Substitutions in a minibinder for a Nocardioides AMP-binding enzyme

The target is an AMP-binding enzyme from Nocardioides: MSLARSLDLGASLVPTAPCLVTDATTLSYAETQGLSRSVEASLRAYQVGAEDTVGLLSANDPSALTCIFGASRAGAAWTMIDPVEASVAELAEELADCSVLIFRTAEAECVRQLQPLLPRLRTMVCLDGHADGALGWGQFLTAGFTGATAMPPGPPPAADGLLAADQAVFLALRPLSPETAARWEPVLARGGRIVVGRREQASAVSALRVRQG

The starting design is a 92-residue minibinder: MSREEQIEQNRKTVELARKVLEEYKRIFEERPGLSLPEIGLYLLSLLLRMKIFLKDEKENMAEEDIEELKRLIEEAKRYIKKVEEAEEEERR

In silico complex, binder last:
């Protein structure tokens, strides 16, 4: 099961329920789904597909996460790296294959140094402002304005035995990786919520479990 | 990119948003073959993109383009409501 498929299953069950939750922002399942389809369309407009990698210099920010869902829909690889934990040289190694780099203004100087080290980089997106050589978030999301049938048809079928699980909470303490995505998928598929937490809460492993109530 | 170039690019983006909305409206009203949930998802996706674009770019937009985009946002909300009402009618 993919992240995008899990999101679609959750959205079919509980479209108005919280999906991505931070202290400042809550995105419903429908909102997350709609934004991720917008990201998919924009990535395709920039020729991003199965042979490409989308790099995110961010922690689990909701906008960055919708870009991961969108990359999943487009069939692209993705990686998310917290820039606080790495040098420019380390980032260049981890992001060497990326065609798209997504970041926030706080990382603009790091990105300026990083850009000439990334041989496949074609497109940069800044999520919260303007940076030289990067598209703004709003500009990026509108690049994929296309005709009516750009997206796959139909809501996903209701999965037999899946129940909406308003008690299901996943505390996301580390940047999403392909390995940890498998832990998100059952929560999303059942309409649970992903709560973005602080890194020093790593001892809160019990908060990562489904709470029955 | 100069501010003038950004304003012109943003004007073109508002015109594209208008065209997409008119297409989705026509699909809802005239064209068989898409389910109401699909049409609803397309309209919601467009609405969210327009709202984010307005928030992010309004200081680099001409006043008439800001007003047009606000009109498009309200129209999309109205059509989302129409789709929701049509979905409810089908369940009866």
């Amino acid at each position: 099961m993919s992240l995008a498929r899990s999101l679609d299953l959750g959205a079919s069950l509980v479209p108005t329920a919280p999906c991505l939750v931070t202290d400042a922002t809550t995105l419903s399942y429908a909102e997350t789904q709609g934004l991720s389809r917008s990201v998919e369309a924009s990535l395709r407009a920039y020729q991003v597909g199965a042979e490409d990698t989308v790099g995110l210099l961010s922690a689990n920010d909701p906008s960055a996460l919708t870009c991961i869902f969108g990359a999943s829909r487009a069939g692209a690889a993705w990686t998310m790296i917290d820039p606080v934990e790495a040098s420019v040289a380390e980032l260049a190694e981890e992001l060497a294959d990326c065609s798209v780099l997504i970041f926030r203004t706080a990382e603009a100087e790091c990105v300026r140094q990083l850009q000439p080290l990334l041989p496949r980089l074609r497109t940069m997106v800044c999520l919260d402002g303007h940076a030289d050589g990067a598209l703004g978030w709003g500009q990026f999301l509108t690049a994929g304005f296309t005709g009516a049938t750009a997206m796959p048809p139909g809501p996903p079928p209701a999965a037999d035995g899946l129940l909406a699980a308003d008690q299901a909470v996943f505390l996301a303490l580390r940047p999403l990786s392909p390995e940890t995505a498998a832990r998100w998928e059952p929560v999303l598929a059942r309409g649970g919520r992903i709560v973005v937490g602080r890194r020093e809460q790593a001892s809160a492993v019990s908060a990562l479990r489904v709470r029955q109530g | 990119m100069s501010r003038e170039e950004q304003i012109e690019q943003n004007r073109k983006t508002v015109e594209l948003a208008r065209k997409v909305l008119e297409e989705y409206k026509r699909i809802f009203e005239e064209r068989p073959g898409l389910s109401l949930p699909e049409i609803g998802l397309y309209l919601l996706s467009l609405l969210l993109r327009m709202k984010i674009f307005l928030k992010d770019e309004k200081e680099n937009m001409a006043e008439e383009d800001i007003e047009e985009l606000k009109r498009l946002i309200e129209e999309a909300k109205r059509y989302i409501k129409k789709v929701e009402e049509a979905e409810e009618e089908e369940r009866r």

All structures and outcomes here are computed, and none comes from a binding experiment.

1. Problem: Binder Arg49, in helix 2, hydrogen-bonds to target Ser38 and lies against Leu141 and Phe145. What does R49Q do? Solution: Predicted binding is weaker, so the starting design stays. Glutamine keeps the Ser38 bond and the Phe145 contact and loses Leu141, though that loss alone need not explain the result.

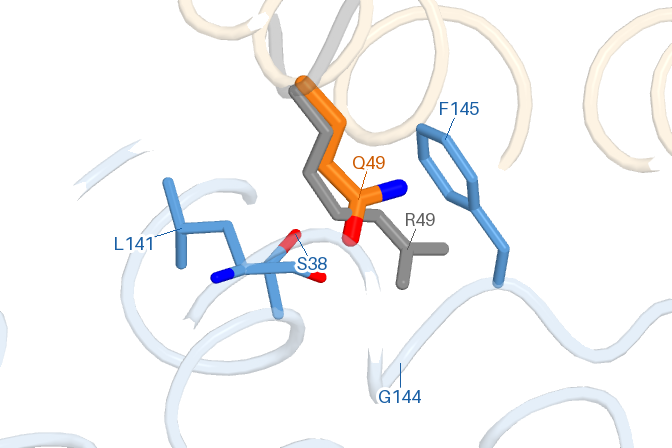
R49Q beside target Ser38, Leu141 and Phe145, with the old side chain gray, the new one orange and target residues blue. These views use one predicted model apiece and draw its polar contacts as dashes; only those that persist from model to model count as bonds in the text.

2. Problem: Binder Val20, in helix 1, only grazes target Phe145. How does V20K fare? Solution: The mutant outperforms in silico and becomes the best design so far. Lysine rests on Phe145 and hydrogen-bonds to the target's Gly147 backbone, while binder Leu16 gains target Thr146, and binder Glu23 and Tyr24 engage target Thr149. A long chain with a polar tip probably bridges the target's helix and the adjoining loop.

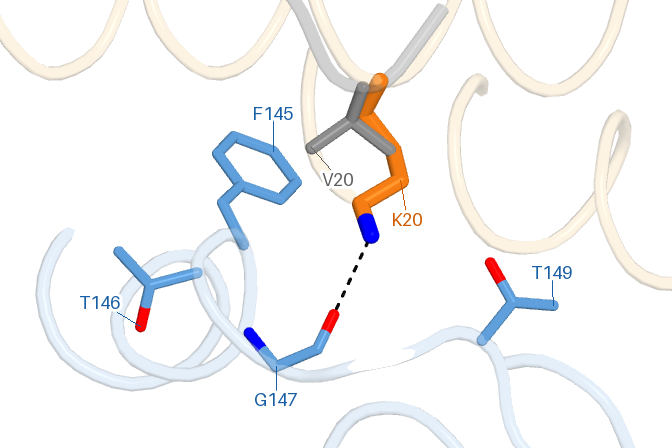
V20K with target Phe145, Thr146, Gly147 and Thr149.

3. Problem: Binder Lys12, in helix 1, has no lasting contact with the target. Does K12R matter? Solution: It is predicted to be neutral and is not kept. Arginine also stays clear of the target, and the charge is unchanged.

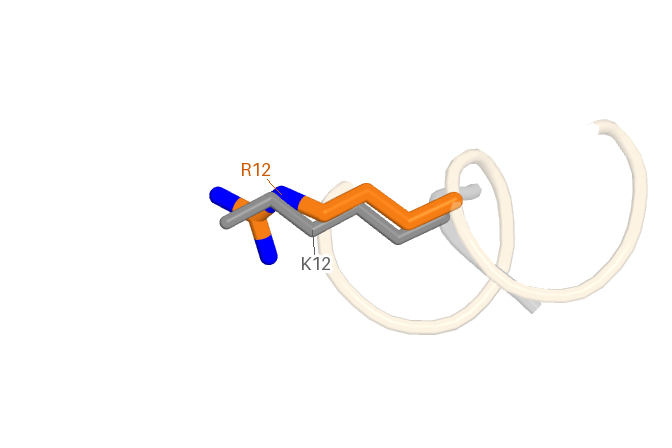
K12R, with no target residue near enough to be drawn.

4. Problem: Binder Leu16, in helix 1, touches target Phe145 and Thr146. What follows from L16A? Solution: The predicted effect is negative, and leucine stays. Alanine reaches Phe145 but not Thr146, and binder Leu44 loses target Glu31. A methyl group seems too small to cover this patch.

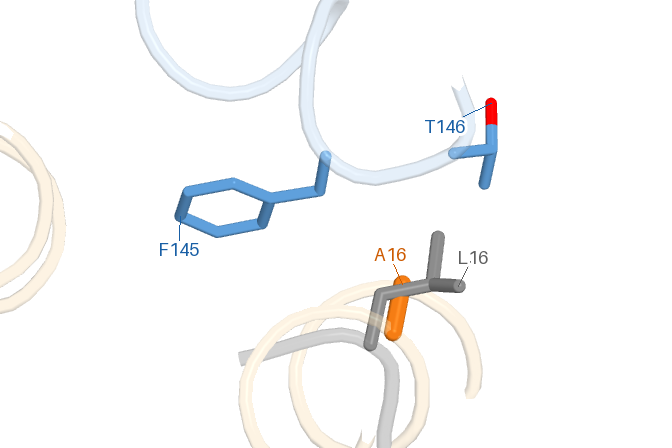
L16A with target Phe145 and Thr146.

5. Problem: What if the same binder leucine, against target Phe145 and Thr146, undergoes L16T? Solution: Predicted binding is much weaker, and the mutant is dropped. Thr146 is again lost, and binder Phe53 parts from target Gly138. Threonine is short, polar and less suited to a helix than alanine, which may explain the larger penalty.

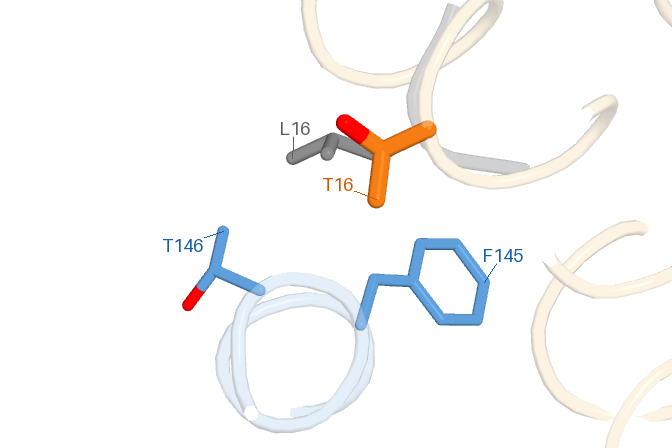
L16T with target Phe145 and Thr146.

6. Problem: Binder Asp56, in helix 2, sits against target Gly138 and hydrogen-bonds to its backbone. What happens with D56R? Solution: The substitution is predicted to be strongly deleterious and is discarded. The mutant cannot be placed reliably on the target, so its contacts are unknown. A long, positive side chain may fit poorly at the start of a target helix, where backbone NH groups are exposed.

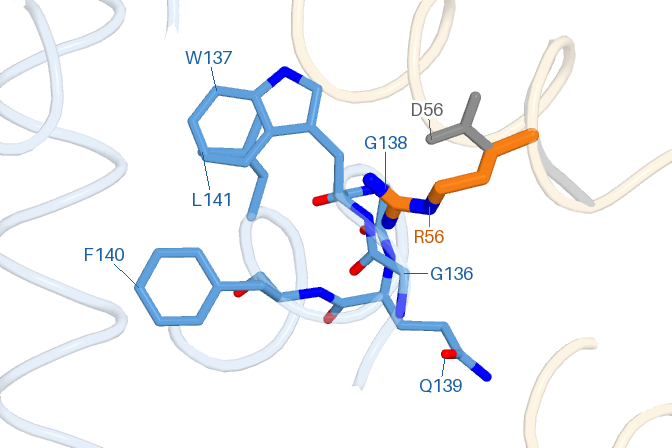
D56R laid onto the earlier design's pose, with target Trp137, Gly138 and Gln139.

7. Problem: Binder Gln9, in helix 1, makes no steady contact with the target. What does Q9R bring? Solution: The predicted effect is positive, and this mutant is now the best design so far. Arginine touches target Gln139, and binder Glu57 gains a hydrogen bond to that residue. The extra reach probably helps secure this edge of the interface.

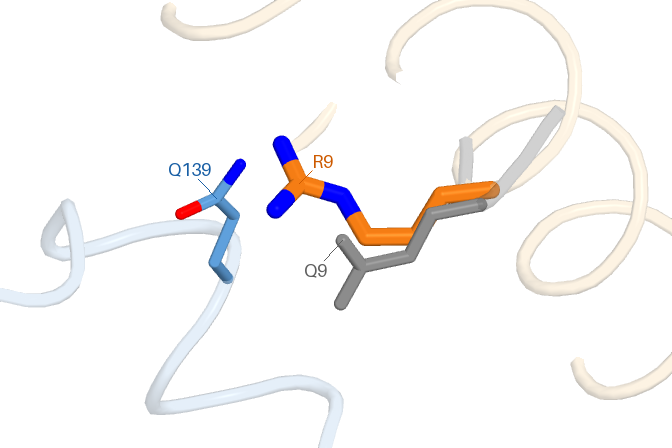
Q9R with target Gln139.

8. Problem: Binder Glu38, in helix 2, rests against Pro152 in a target loop. What is the effect of E38L? Solution: Predicted binding is about the same, so glutamate remains. Leucine also meets Pro152, suggesting that this contact does not depend on charge.

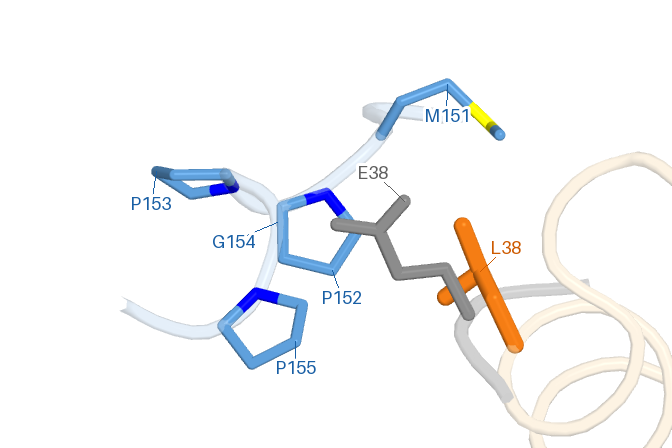
E38L with the target loop from Met151 to Pro155.

9. Problem: Binder Lys20 lies on target Phe145 and hydrogen-bonds to the backbone of Phe145 and Gly147. How does K20A compare? Solution: It underperforms in silico by a wide margin, and lysine stays. Alanine has no stable target contact, and binder Glu23 loses its bond to target Thr149. A new bond from binder Arg49 to the target's Gly144 backbone does not compensate. As with valine, a short side chain apparently cannot reach the loop.

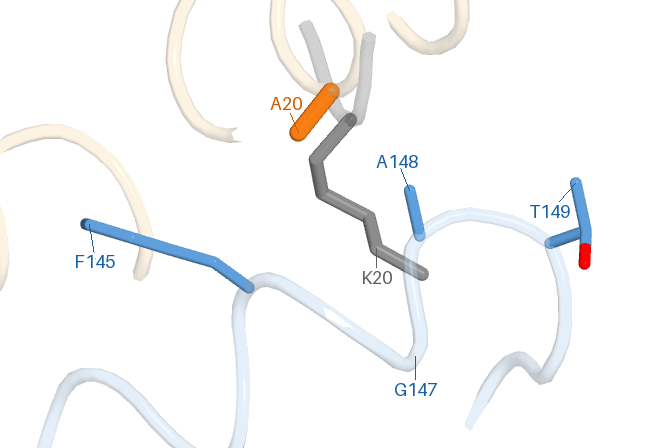
K20A with target Phe145, Gly147 and Thr149.

10. Problem: Binder Asp56 still contacts target Gly138 and bonds to its backbone. What about D56H? Solution: The predicted effect is neutral, and aspartate is retained. Histidine gives up Gly138 and leans on target Trp137, so ring contact may offset the lost bond. The arginine result therefore probably reflects length or charge more than loss of that bond.

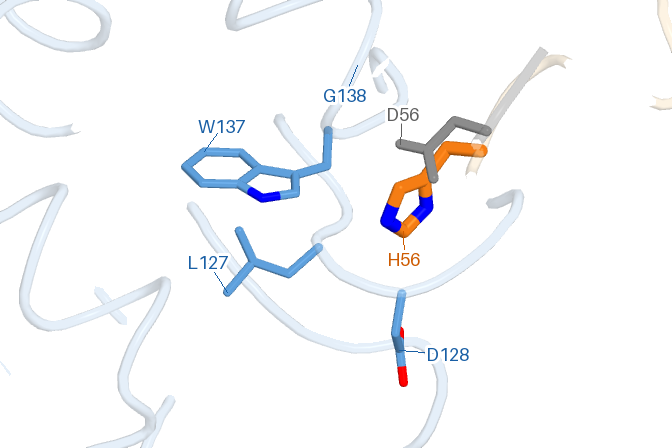
D56H with target Trp137 and Gly138.

11. Problem: Binder Arg9 touches target Gln139. What does R9V change? Solution: Weaker binding is predicted, so arginine stays. Valine, like the original glutamine, makes no lasting target contact, which supports the idea that reach matters here.

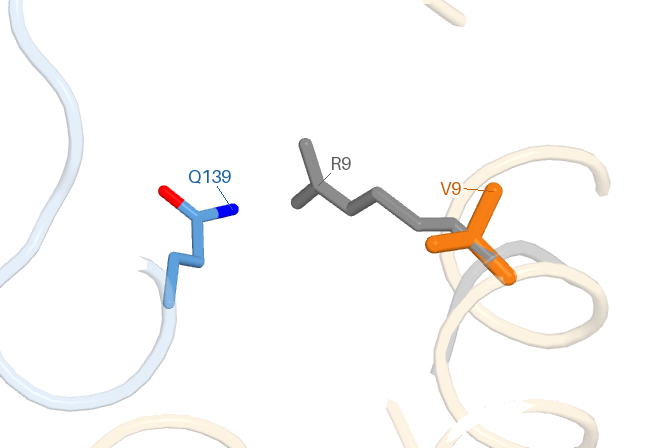
R9V with target Gln139.

12. Problem: Binder Leu41, in helix 2, lies against target Gln33 and Arg37. How does the isomeric substitution L41I perform? Solution: It is predicted to be deleterious and is set aside. Isoleucine touches the same residues, so the contacts give no explanation. Branching next to the backbone may suit the helix or the local fit less well.

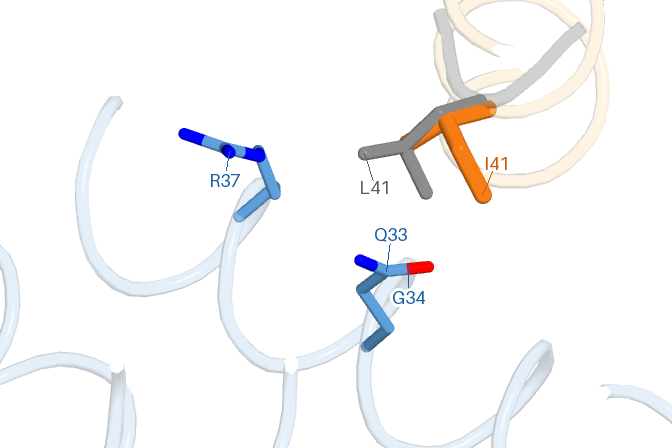
L41I with target Gln33, Gly34 and Arg37.

13. Problem: Binder Thr13, in helix 1, contacts target Thr142 and Phe145. What comes of T13S? Solution: The mutant underperforms in silico, and threonine stays. Serine keeps Thr142 but not Phe145. Binder Phe53 also loses target Gly138, and binder Glu57 its bond to target Gln139. The threonine methyl group probably helps seat this part of the binder.

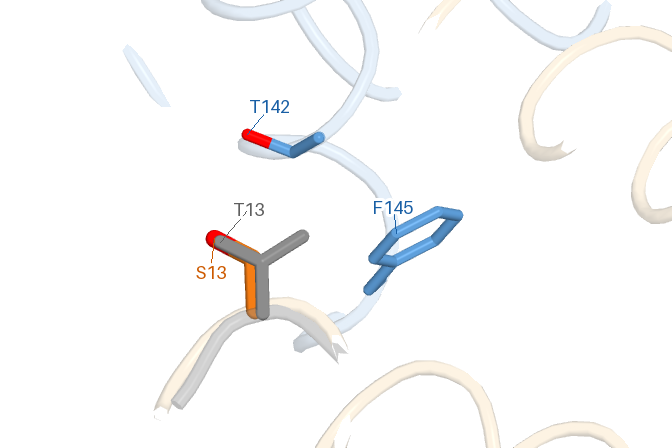
T13S with target Thr142 and Phe145.

14. Problem: Binder Ser45, in helix 2, nestles against target Gly34 and hydrogen-bonds to its backbone and to Ser38. What does S45E do? Solution: The predicted effect is negative, so serine remains. Glutamate still touches Gly34 and forms a salt bridge with target Arg37, while binder Arg49 gains a bond to the target's Leu141 backbone. However, the serine's hydrogen bonds are gone, and this close approach between helices likely favors a small side chain.

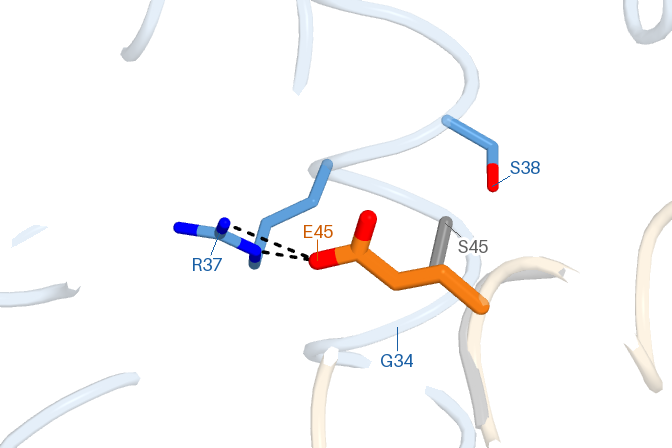
S45E with target Gly34, Arg37 and Ser38.

15. Problem: Binder Ile27, in helix 1, just brushes target Thr149. What results from I27Q? Solution: Predicted binding weakens, and the mutant is not kept. Glutamine is equally marginal at Thr149, so the contacts do not account for this. Isoleucine may instead support the binder's own fold.

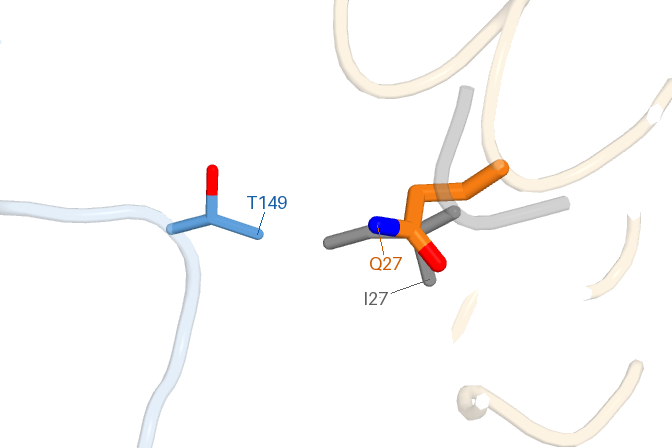
I27Q with target Thr149.

16. Problem: Binder Arg49 hydrogen-bonds to target Ser38 and touches Leu141 and Phe145. How does R49S fare? Solution: It is predicted to be strongly beneficial, making this mutant the best design so far. Serine keeps the Ser38 bond and the Phe145 contact and loses Leu141, much as glutamine did in an earlier design, so contacts alone do not explain the difference. A much smaller side chain may let the helices settle together, whereas glutamine gives up arginine's reach while remaining bulky.

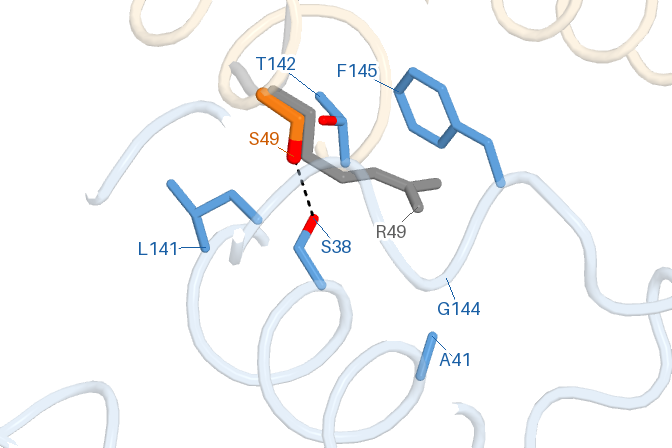
R49S with target Ser38, Leu141 and Phe145.

17. Problem: Binder Leu41 still rests on target Gln33 and Arg37. What is the effect of L41E? Solution: Predicted binding is essentially unchanged, and leucine is kept. Glutamate preserves those contacts and forms a salt bridge with Arg37, but it also lies near target Asp8. Attraction and repulsion may roughly cancel.

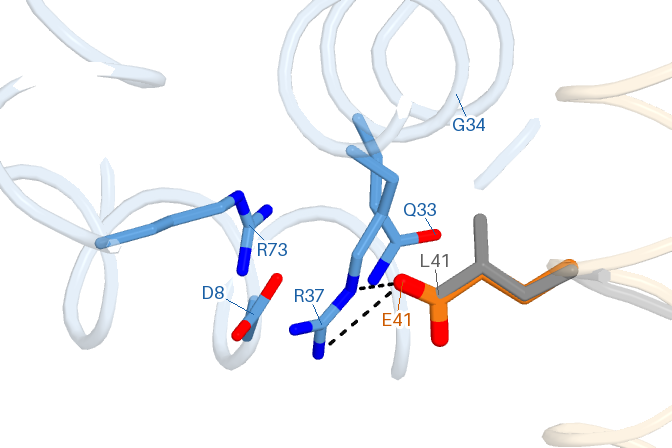
L41E with target Asp8, Gln33 and Arg37.

18. Problem: Binder Leu44, in helix 2, touches target Ala30. Does L44I make a difference? Solution: The substitution is predicted to be neutral and is not adopted. Isoleucine also contacts Ala30, so this site seems less sensitive to side-chain shape than position 41.

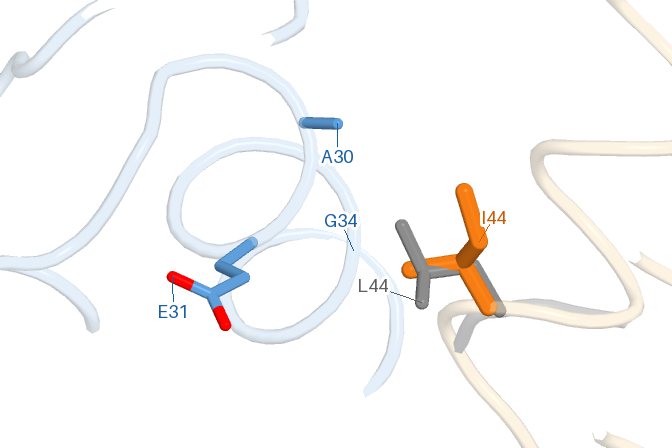
L44I with target Ala30, Glu31 and Gly34.

The best design overall carries Q9R, V20K and R49S. It far outperforms the starting design in silico, and its interface is predicted with confidence. Its sequence is: MSREEQIERNRKTVELARKKLEEYKRIFEERPGLSLPEIGLYLLSLLLSMKIFLKDEKENMAEEDIEELKRLIEEAKRYIKKVEEAEEEERR

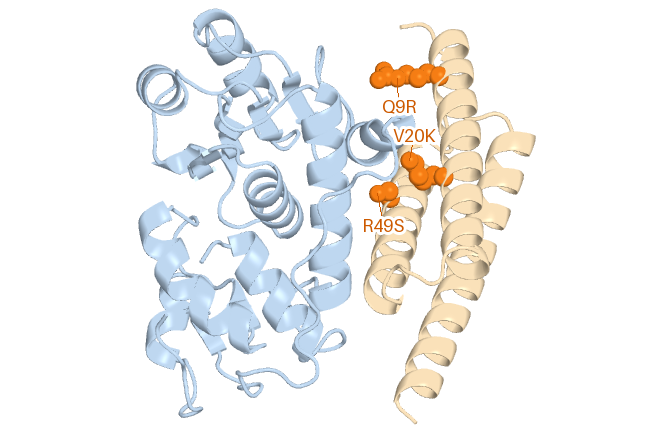
The final complex, with the target pale blue, the binder pale orange and the side chains that differ from the start as orange spheres.

Against this target, the predictions favor a binder that surrounds target Phe145, here with Leu16, Ala17, Lys20, Leu46 and Ser49. In helix 1, they prefer leucine at 16, threonine at 13, isoleucine at 27 and a long hydrogen-bond donor at 20 that reaches the target's Gly147 backbone. Arginine is favored at 9, although its contact with target Gln139 does not persist in the final model.

In helix 2, the predictions favor small hydroxyl side chains at 45 and 49, facing target Gly34 and Ser38. Binder Tyr42, Leu48, Ile52 and Phe53 add packing around them but were not varied. Position 41 accepts leucine or glutamate, position 56 aspartate or histidine, and positions 12, 38 and 44 tolerate the substitutions tried. The changes to avoid are short side chains at 9, 16 and 20, serine at 13, glutamine at 27 or 49, isoleucine at 41, glutamate at 45 and arginine at 56.